# Binder mutations against a bacterial cytidyltransferase-like domain-containing protein

Target sequence: MAKALVFGTFDVLHEGHKFFLTKAKELADELIAVVALDEYVEMIKKKKPVEDQYQRMENVRKTGIANEVVLSDKEIGTYIIVKEKNPDVIAFGYDQSELAEDFINWIKDNNLNIKTAVIDPFHPEQYKSSLLSK

Starting binder: QRRRAFRRRLRRAVRRMMREFRRAIAAGASKEEVAEALTRRIERRFGVSRRRLAALFGIAPSELEDDQ

The predicted pose of the binder on its target:
């Protein structure tokens, strides 16, 4: 069975997150969602996420889209979770280009064979209800 | 190759930064102040942008620009 894997923060889950998860799921039979640790968010954004990592995981699970939801690696950039889950494809959001580049280089450095894909951006104008919720 | 060595050094430095962050927070330091100091140090040492550093954490550029 083909497996897809995605990375994301998924803080305060919204229609853009659901679109991303849905499109990633379409690439495979199973989808694994990897949720960023609270400390990742705290380090880079200099503030806590709105919801902690376990709530963010539960919110992703409740969509019913991902078959498995796990936390990011404790040691950033090791990609241990990728080796452990052994996906056939990793999908990146349109706005995750630098993460995709880092992963592609990591694959190359480790002589691995994992496919990559880029998910089209969420188009809010097509999903007017998302815009009105602001 | 030289680019590969740079990437390895950057990843090691980022992992060390995270361990330093954890220790400082456990000792009662301000999360905001420590994160600012540590990220600035990596950015200057490696000549990398905040966007590229954030990407290693899986944080999209759009999330950074929400900081008014």
């Amino acid at each position: 069975m083909a497996k897809a894997l995605v990375f994301g923060t998924f803080d305060v889950l919204h229609e853009g997150h659901k679109f991303f998860l849905t499109k990633a799921k379409e690439l495979a039979d199973e989808l694994i969602a990897v949720v960023a640790l609270d400390e990742y968010v705290e380090m880079i954004k200099k503030k806590k996420p709105v919801e902690d990592q376990y709530q963010r995981m539960e919110n992703v699970r409740k969509t019913g889209i991902a078959n498995e939801v796990v936390l990011s690696d404790k040691e950033i950039g090791t990609y241990i979770i990728v080796k452990e889950k052994n996906p056939d494809v990793i999908a990146f959001g349109y706005d995750q280009s630098e993460l995709a580049e880092d992963f592609i280089n990591w694959i190359k450095d480790n002589n691995l064979n994992i496919k990559t894909a880029v998910i089209d951006p969420f188009h809010p104008e097509q999903y007017k209800s998302s815009l009105l919720s602001k | 190759q030289r680019r590969r060595a740079f990437r390895r050094r950057l990843r090691r430095a980022v992992r060390r930064m995270m361990r330093e962050f954890r220790r400082a927070i456990a000792a009662g330091a301000s999360k905001e102040e420590v994160a600012e100091a540590l990220t600035r140090r990596i950015e200057r040492r490696f000549g990398v942008s905040r966007r590229r550093l954030a990407a290693l954490f899986g944080i999209a550029p759009s999330e950074l620009e929400d900081d008014q």

All structures and binding outcomes here are computational predictions, and none comes from an assay.

## Trial 1

Q: If the binder mutations F21L, L53A and I59V were made, would predicted binding suffer?

A: Yes, severely. In the starting binder, F21 (helix 1) rests on target M43, L53 (helix 3) on target I44, and I59 (a loop) on target V41 and I44. The variant has no reliable placement. Shrinking all three side chains may leave this hydrophobic patch poorly covered.

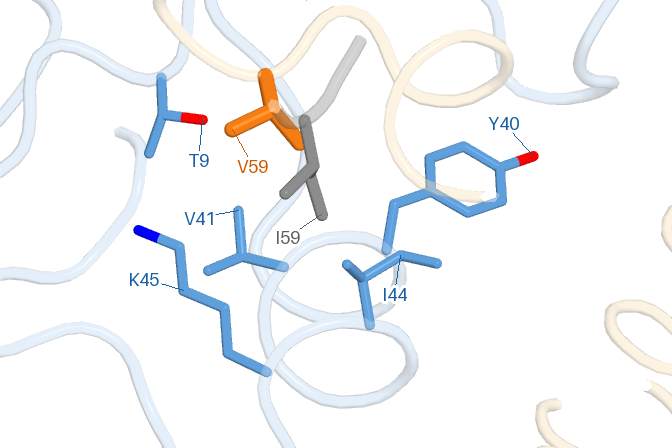
Binder mutation I59V beside target Y40, V41 and I44, with the old side chain gray, the new one orange and target residues blue. In every panel, a dashed line is a polar contact in that particular model; only those that persist from model to model count as bonds in the text.

## Trial 2

Q: Could F21H and S62N weaken the modelled interaction?

A: Yes, greatly. The more polar H21 leaves target M43 and only grazes E39, while binder position 62 (helix 4) brushes target D95 before and after. Histidine may give up nonpolar contact without a useful replacement, though N62 could also contribute. The starting binder stays.

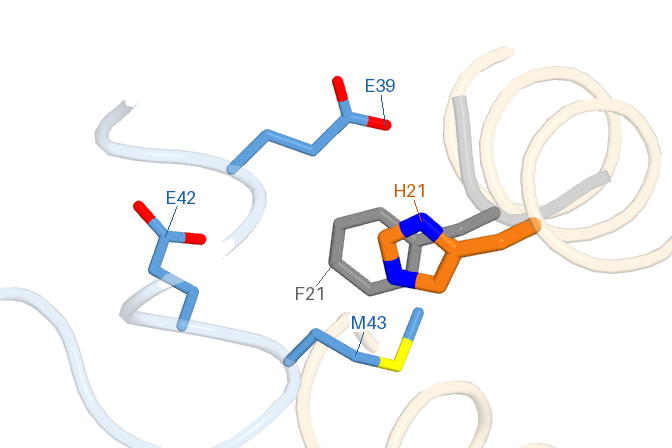
F21H with target E39, E42 and M43.

## Trial 3

Q: Is the V14Y, R50E variant predicted to bind more tightly than the best design so far?

A: No, far less tightly. In helix 3, E50 turns a like-charge encounter with target K46 into a salt bridge, but loses the hydrogen bond to target I44's backbone. In helix 1, Y14 contacts target I76 as valine does. Its bulk may disturb binder R11, which loses its hydrogen bond to target D102's backbone.

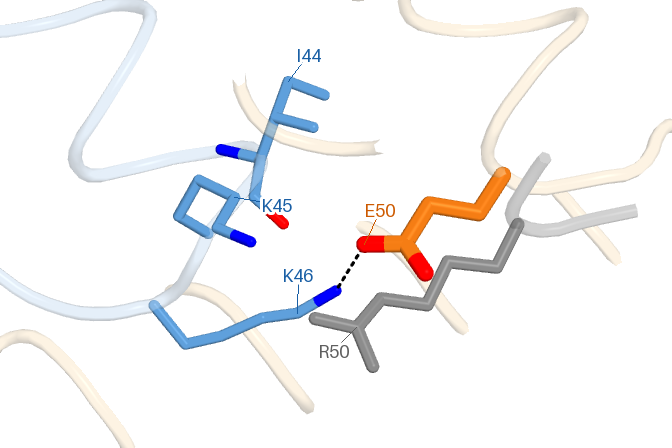
R50E with target I44, K45 and K46.

## Trial 4

Q: Would R7F and R50M be a step backward in predicted binding?

A: No, a step forward, and both are kept. R7 in helix 1 hardly reaches target N105, whereas F7 lies against E101, D102 and N105. M50 trades a backbone hydrogen bond for packing on target I44 and removes a positive charge near K46. Binder R3 also gains a salt bridge to target E101. Broader packing and less repulsion could both help.

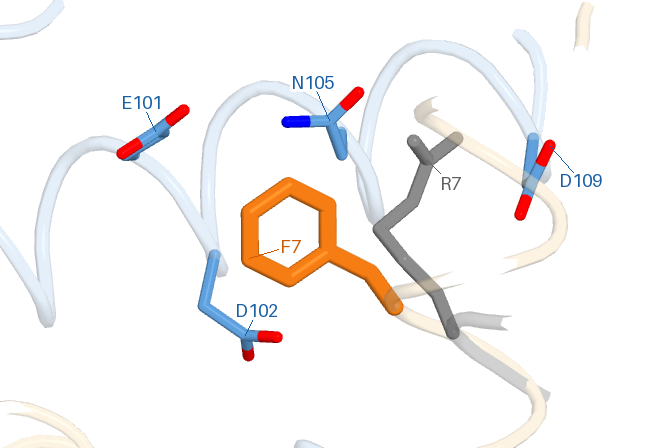
R7F with target E101, D102 and N105.

## Trial 5

Q: If F7Y, R15W and E32Q were made, would predicted binding suffer?

A: Yes, badly. Y7 hydrogen-bonds to target E101 but loses N105. W15 in helix 1 holds target I76 but gives up arginine's contacts with E75 and T78. Q32 in helix 2 loosens its contact with target K46. Removing charges that complement E75 and K46 may outweigh the new hydrogen bonds.

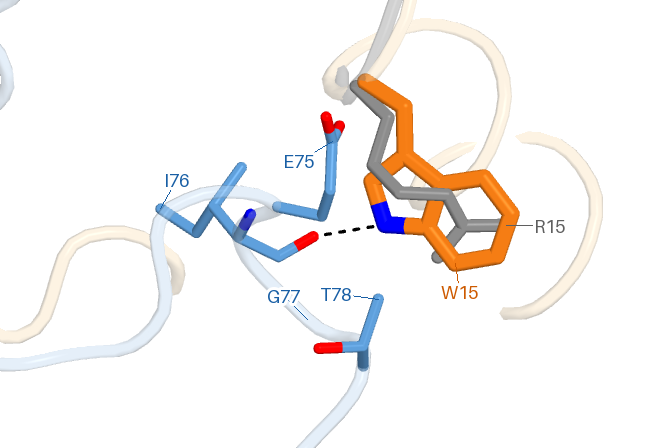
R15W with target E75, I76 and T78.

## Trial 6

Q: Could V14S, A55G and L56V weaken the modelled interaction?

A: Unlikely; they should strengthen it, and all three carry forward. S14 retreats from target I76. In helix 3, G55 largely releases target E98 and L99, while V56 leaves D102 and skims I76 and L99. These thinner contacts do not explain the gain, although smaller side chains might let the helices settle more comfortably.

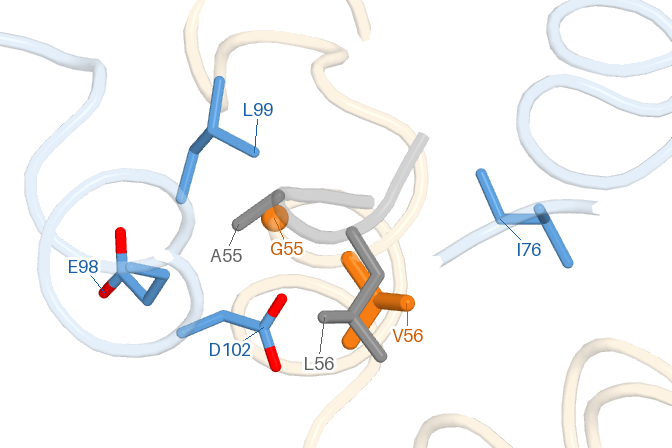
A55G and L56V with target I76, E98, L99 and D102.

## Trial 7

Q: Is the F21R, A35S variant predicted to bind more tightly than the best design so far?

A: No, much less tightly. R21 moves from target M43 to K46, hydrogen-bonding to its backbone. S35 in helix 2 keeps target K46 but also loses M43. The binder shifts, with its R3 switching from target E101 to D102. Losing both M43 contacts may unseat it.

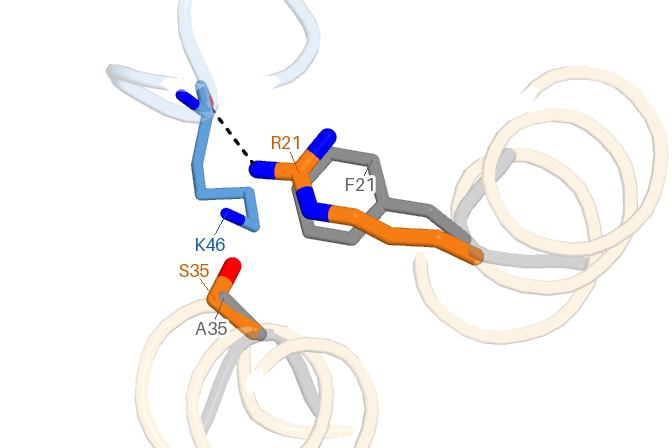
A35S and F21R with target K46, old and new binders superimposed.

## Trial 8

Q: Would F21R, K31L and E36D be a step backward in predicted binding?

A: Yes, binding is expected to worsen. R21 keeps target M43, reaches E39 and forms a salt bridge with E42. In helix 2, L31 surrenders lysine's bridge to E42 but packs along target E42 and K46 to K48, while D36 still pairs with K46. Binder T39 loses its hydrogen bond to target K46, which may offset the added packing.

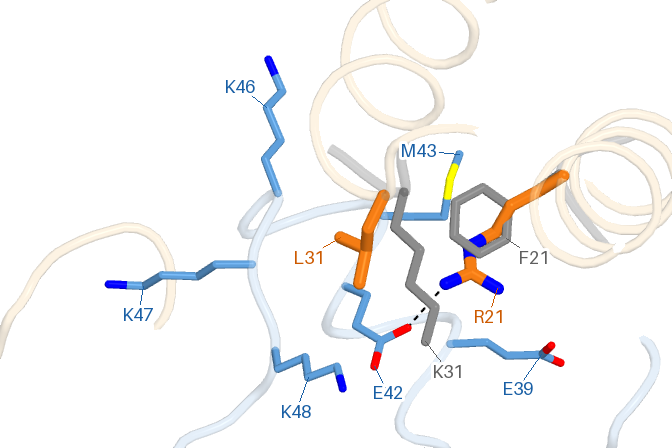
K31L and F21R with target E42, M43 and K46 to K48.

## Trial 9

Q: If only F21R and E36D were made, would predicted binding suffer?

A: Yes, sharply. R21 exchanges target M43 for a salt bridge with E42, and D36 retains the bridge to target K46. Binder R4 and R11 lose their bridges to target D109. Trial 8 differs only by K31L and fares less badly, so leucine's packing may cushion this pair.

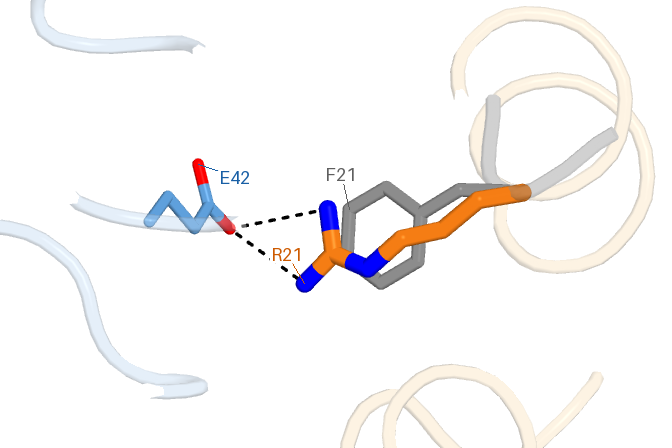
F21R with target E42, old and new binders superimposed.

## Trial 10

Q: Could M17A, F21R and P61S weaken the modelled interaction?

A: Unlikely; they should strengthen it, and this becomes the best design so far. A17 in helix 1 nearly lets go of target M43, and R21 leaves M43 to contact E39 and pair with E42. In helix 4, S61 replaces proline's packing on target D95 with hydrogen bonds to its backbone, helped by a backbone NH that proline lacks. Binder E63 gains a salt bridge to target K45. Since F21R appears in three losing variants, its partners here probably matter.

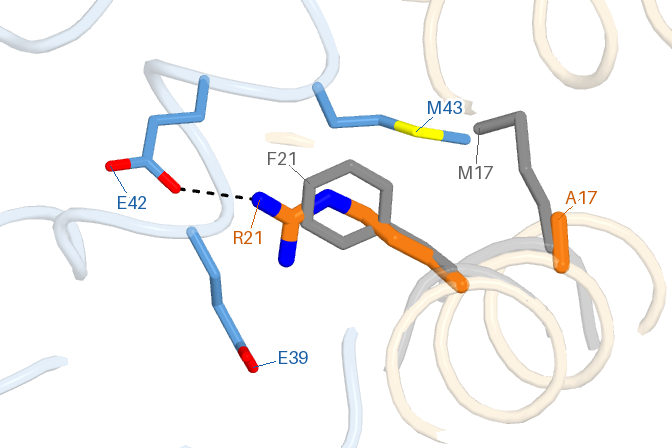
F21R and M17A with target E39, E42 and M43.

## Trial 11

Q: Is the R11E, A54M variant predicted to bind more tightly than the best design so far?

A: No, far less tightly, with no dependable pose. Binder R11 lies against target G77 and W106 and forms salt bridges with D102 and D109, so glutamate there would probably be repelled. M54 also adds bulk in helix 3, where alanine just grazes target I44.

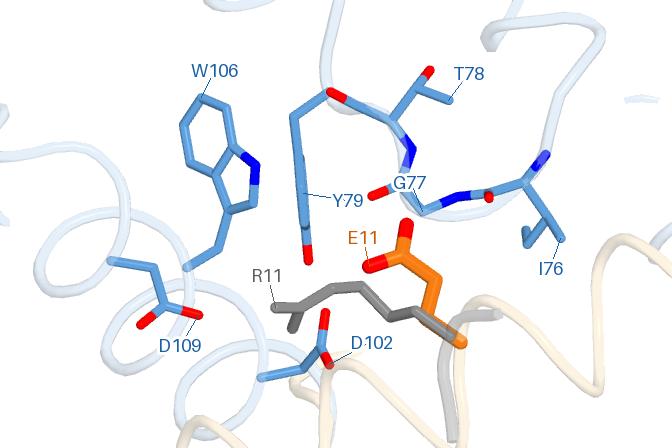
R11E overlaid on the earlier pose, with target D102, W106 and D109.

## Trial 12

Q: Would E36W, F57V and D66Q be a step backward in predicted binding?

A: Yes, a large one, and the model cannot place the variant with confidence. F57 in helix 3 spans target Y40, M43, I44 and I76, a hydrophobic surface that valine is probably too small to cover. W36 also puts a large ring beside target K46, while the binder's loop residue D66 has no stable contact to lose.

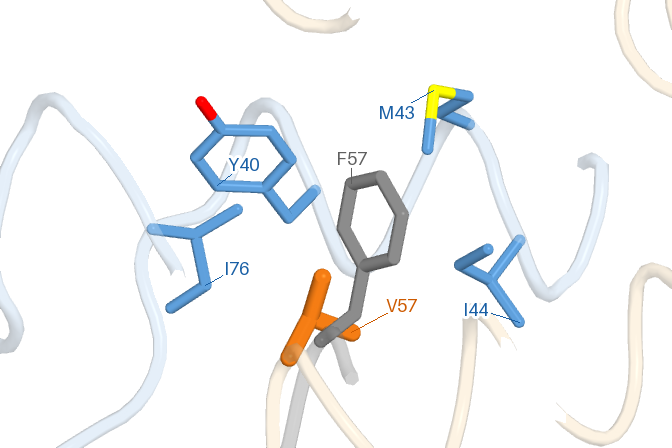
F57V with target Y40, M43, I44 and I76.

## Trial 13

Q: If R19T, R22E and I59Y were made, would predicted binding suffer?

A: Yes, heavily, and no convincing pose emerges. In helix 1, R19 pairs with target E75, and R22 with both E39 and E75. Threonine removes one positive charge and glutamate reverses the other, plausibly causing repulsion. Tyrosine may also be too large for isoleucine's place against target Y40, V41 and I44.

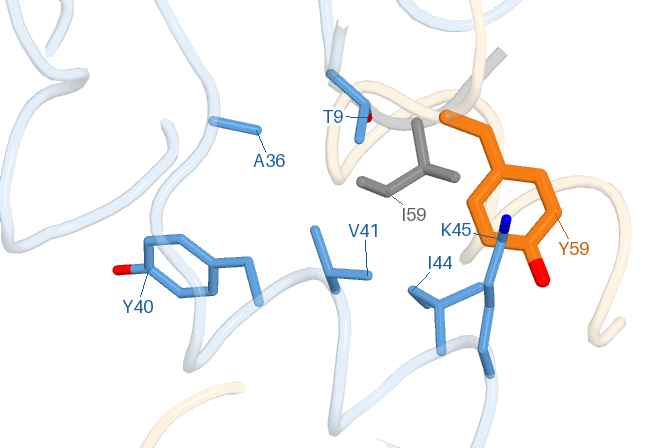
I59Y with target Y40, V41 and I44.

## Trial 14

Q: Could E36S and G55A weaken the modelled interaction?

A: Yes, considerably. S36 all but loses target K46. A55 restores packing on target E98 and L99, yet binder R51 loses its packing on E98 and R52 its hydrogen bond to that residue's backbone. The added methyl may push helix 3 away, though the lost charge near K46 could matter too.

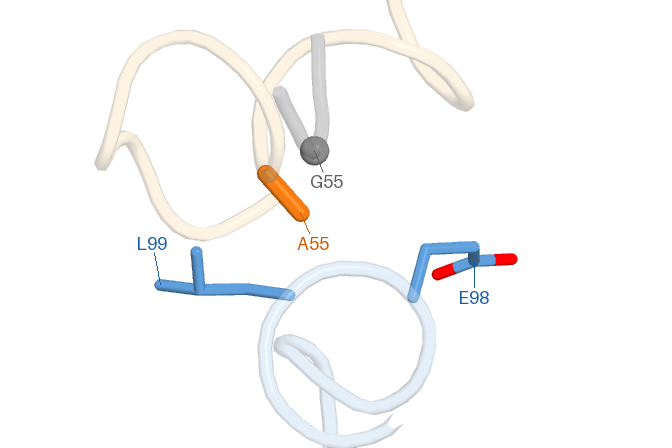
G55A with target E98 and L99.

## Trial 15

Q: Is the S14A, R21F, E36D variant predicted to bind more tightly than the best design so far?

A: No, about as tightly, so it is not adopted. A14, like serine, only brushes target I76, and D36 has less contact with target K46 than glutamate. F21 trades the salt bridge to target E42 for packing on E42 and M43, suggesting that either chemistry can serve here.

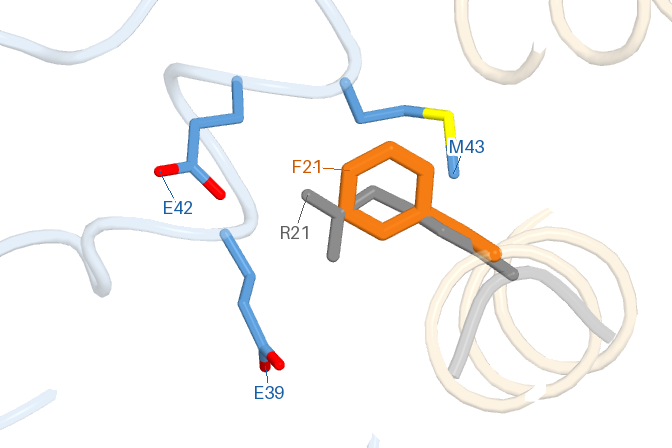
R21F with target E39, E42 and M43.

## Trial 16

Q: Would R11Q, R15K and L64Q be a step backward in predicted binding?

A: Yes, a major one, leaving the pose uncertain. Neutral glutamine cannot reproduce R11's salt bridges to target D102 and D109. Lysine keeps the charge but may miss R15's hydrogen bond to target I76's backbone. L64 in helix 4 has little contact with target I44 to lose. Alongside trial 11, this suggests that R11 matters, though neither trial isolates it.

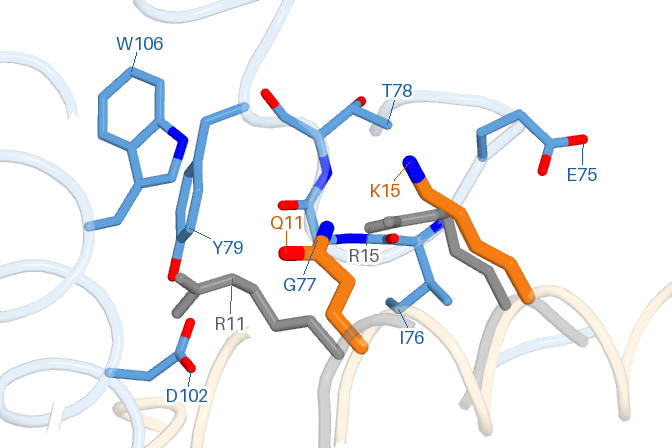
R11Q and R15K overlaid on the earlier pose, with target E75, I76, D102 and W106.

## Trial 17

Q: If R4D, A35L and L53W were made, would predicted binding suffer?

A: Yes, greatly, and no trustworthy placement is found. R4 in helix 1 pairs with target D109, which aspartate would likely repel. Binder A35 already fits against target M43 and K46, and binder L53 against target I44, so larger side chains may crowd both sites.

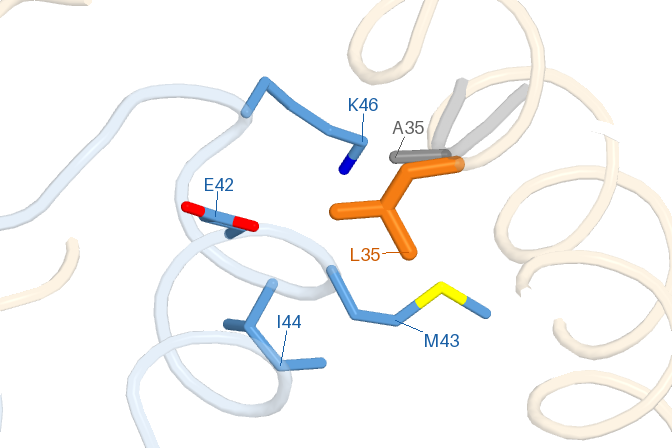
A35L overlaid on the earlier pose, with target M43 and K46.

## Trial 18

Q: Could R4K, R22Q and E32M weaken the modelled interaction?

A: Unlikely; it should stay similar, and the best design so far stands. K4 still lies against target K108 and D109 but loses the salt bridge. Q22 drops arginine's links to target E39, K74 and E75. M32 gains packing on target K46 and K47, and binder E36 pairs with K46. Either these gains compensate or the lost bridges contribute little.

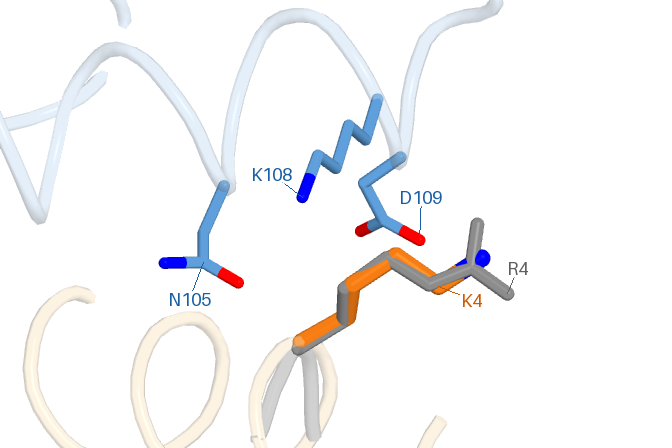
R4K with target N105, K108 and D109.

## Trial 19

Q: Is the R15Y, R21K, K31A variant predicted to bind more tightly than the best design so far?

A: No, much less tightly, and its pose is unresolved. R15 lies along target E75 and I76, where a rigid, neutral tyrosine may fit poorly. Binder R21 and K31 both pair with target E42; alanine removes one partner, and lysine may not reproduce the other's geometry.

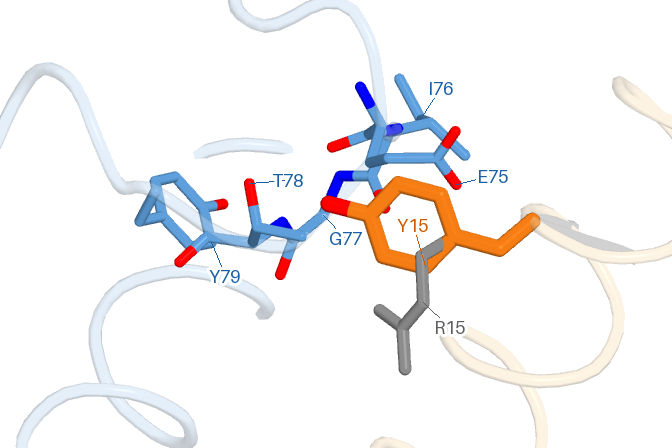
R15Y overlaid on the earlier pose, with target E75, I76 and T78.

## What the predictions favor

The overall best comes from trial 10 and carries R7F, V14S, M17A, F21R, R50M, A55G, L56V and P61S. Its interface is modelled with confidence, and its predicted binding is far better than the starting binder's.

Final binder: QRRRAFFRRLRRASRRAMRERRRAIAAGASKEEVAEALTRRIERRFGVSMRRLAGVFGIASSELEDDQ

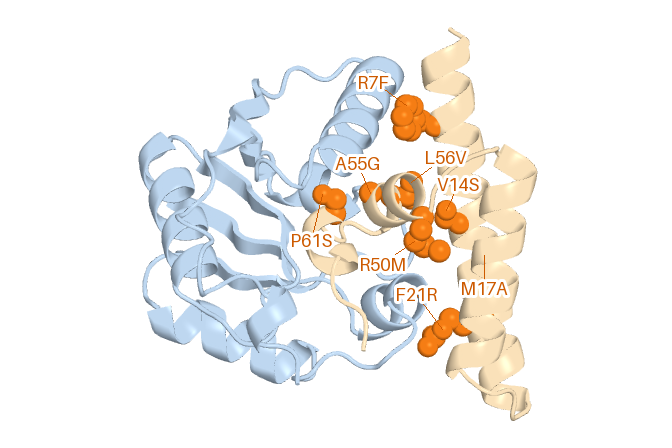
The final complex, with the target pale blue, the binder pale orange and side chains that differ from the start as orange spheres.

Every trial combines mutations, so preferences at single positions remain inferences. Over target Y40, V41, M43, I44 and I76, the predictions favor closely fitted nonpolar side chains: binder M18, A35, L38, M50, L53, F57 and I59. Variants that resize binder positions 35, 53, 57 or 59 all fare badly.

Around that patch, they favor positive charge facing the target's acids, especially binder R11 at target D102 and D109 and binder R15 beside target E75 and I76. Binder positions 4 and 22 can tolerate lysine and glutamine, and position 21 accepts arginine or phenylalanine, depending on the other mutations present.

The favored design also has binder F7 against target E101, D102 and N105, small side chains at binder positions 14, 17, 55 and 56, an acid at binder position 36 near target K46, and binder S61 hydrogen-bonding to target D95's backbone. The predictions argue against acids at binder positions 4, 11 and 22, aromatic rings at 15, and extra bulk where the fit is already close.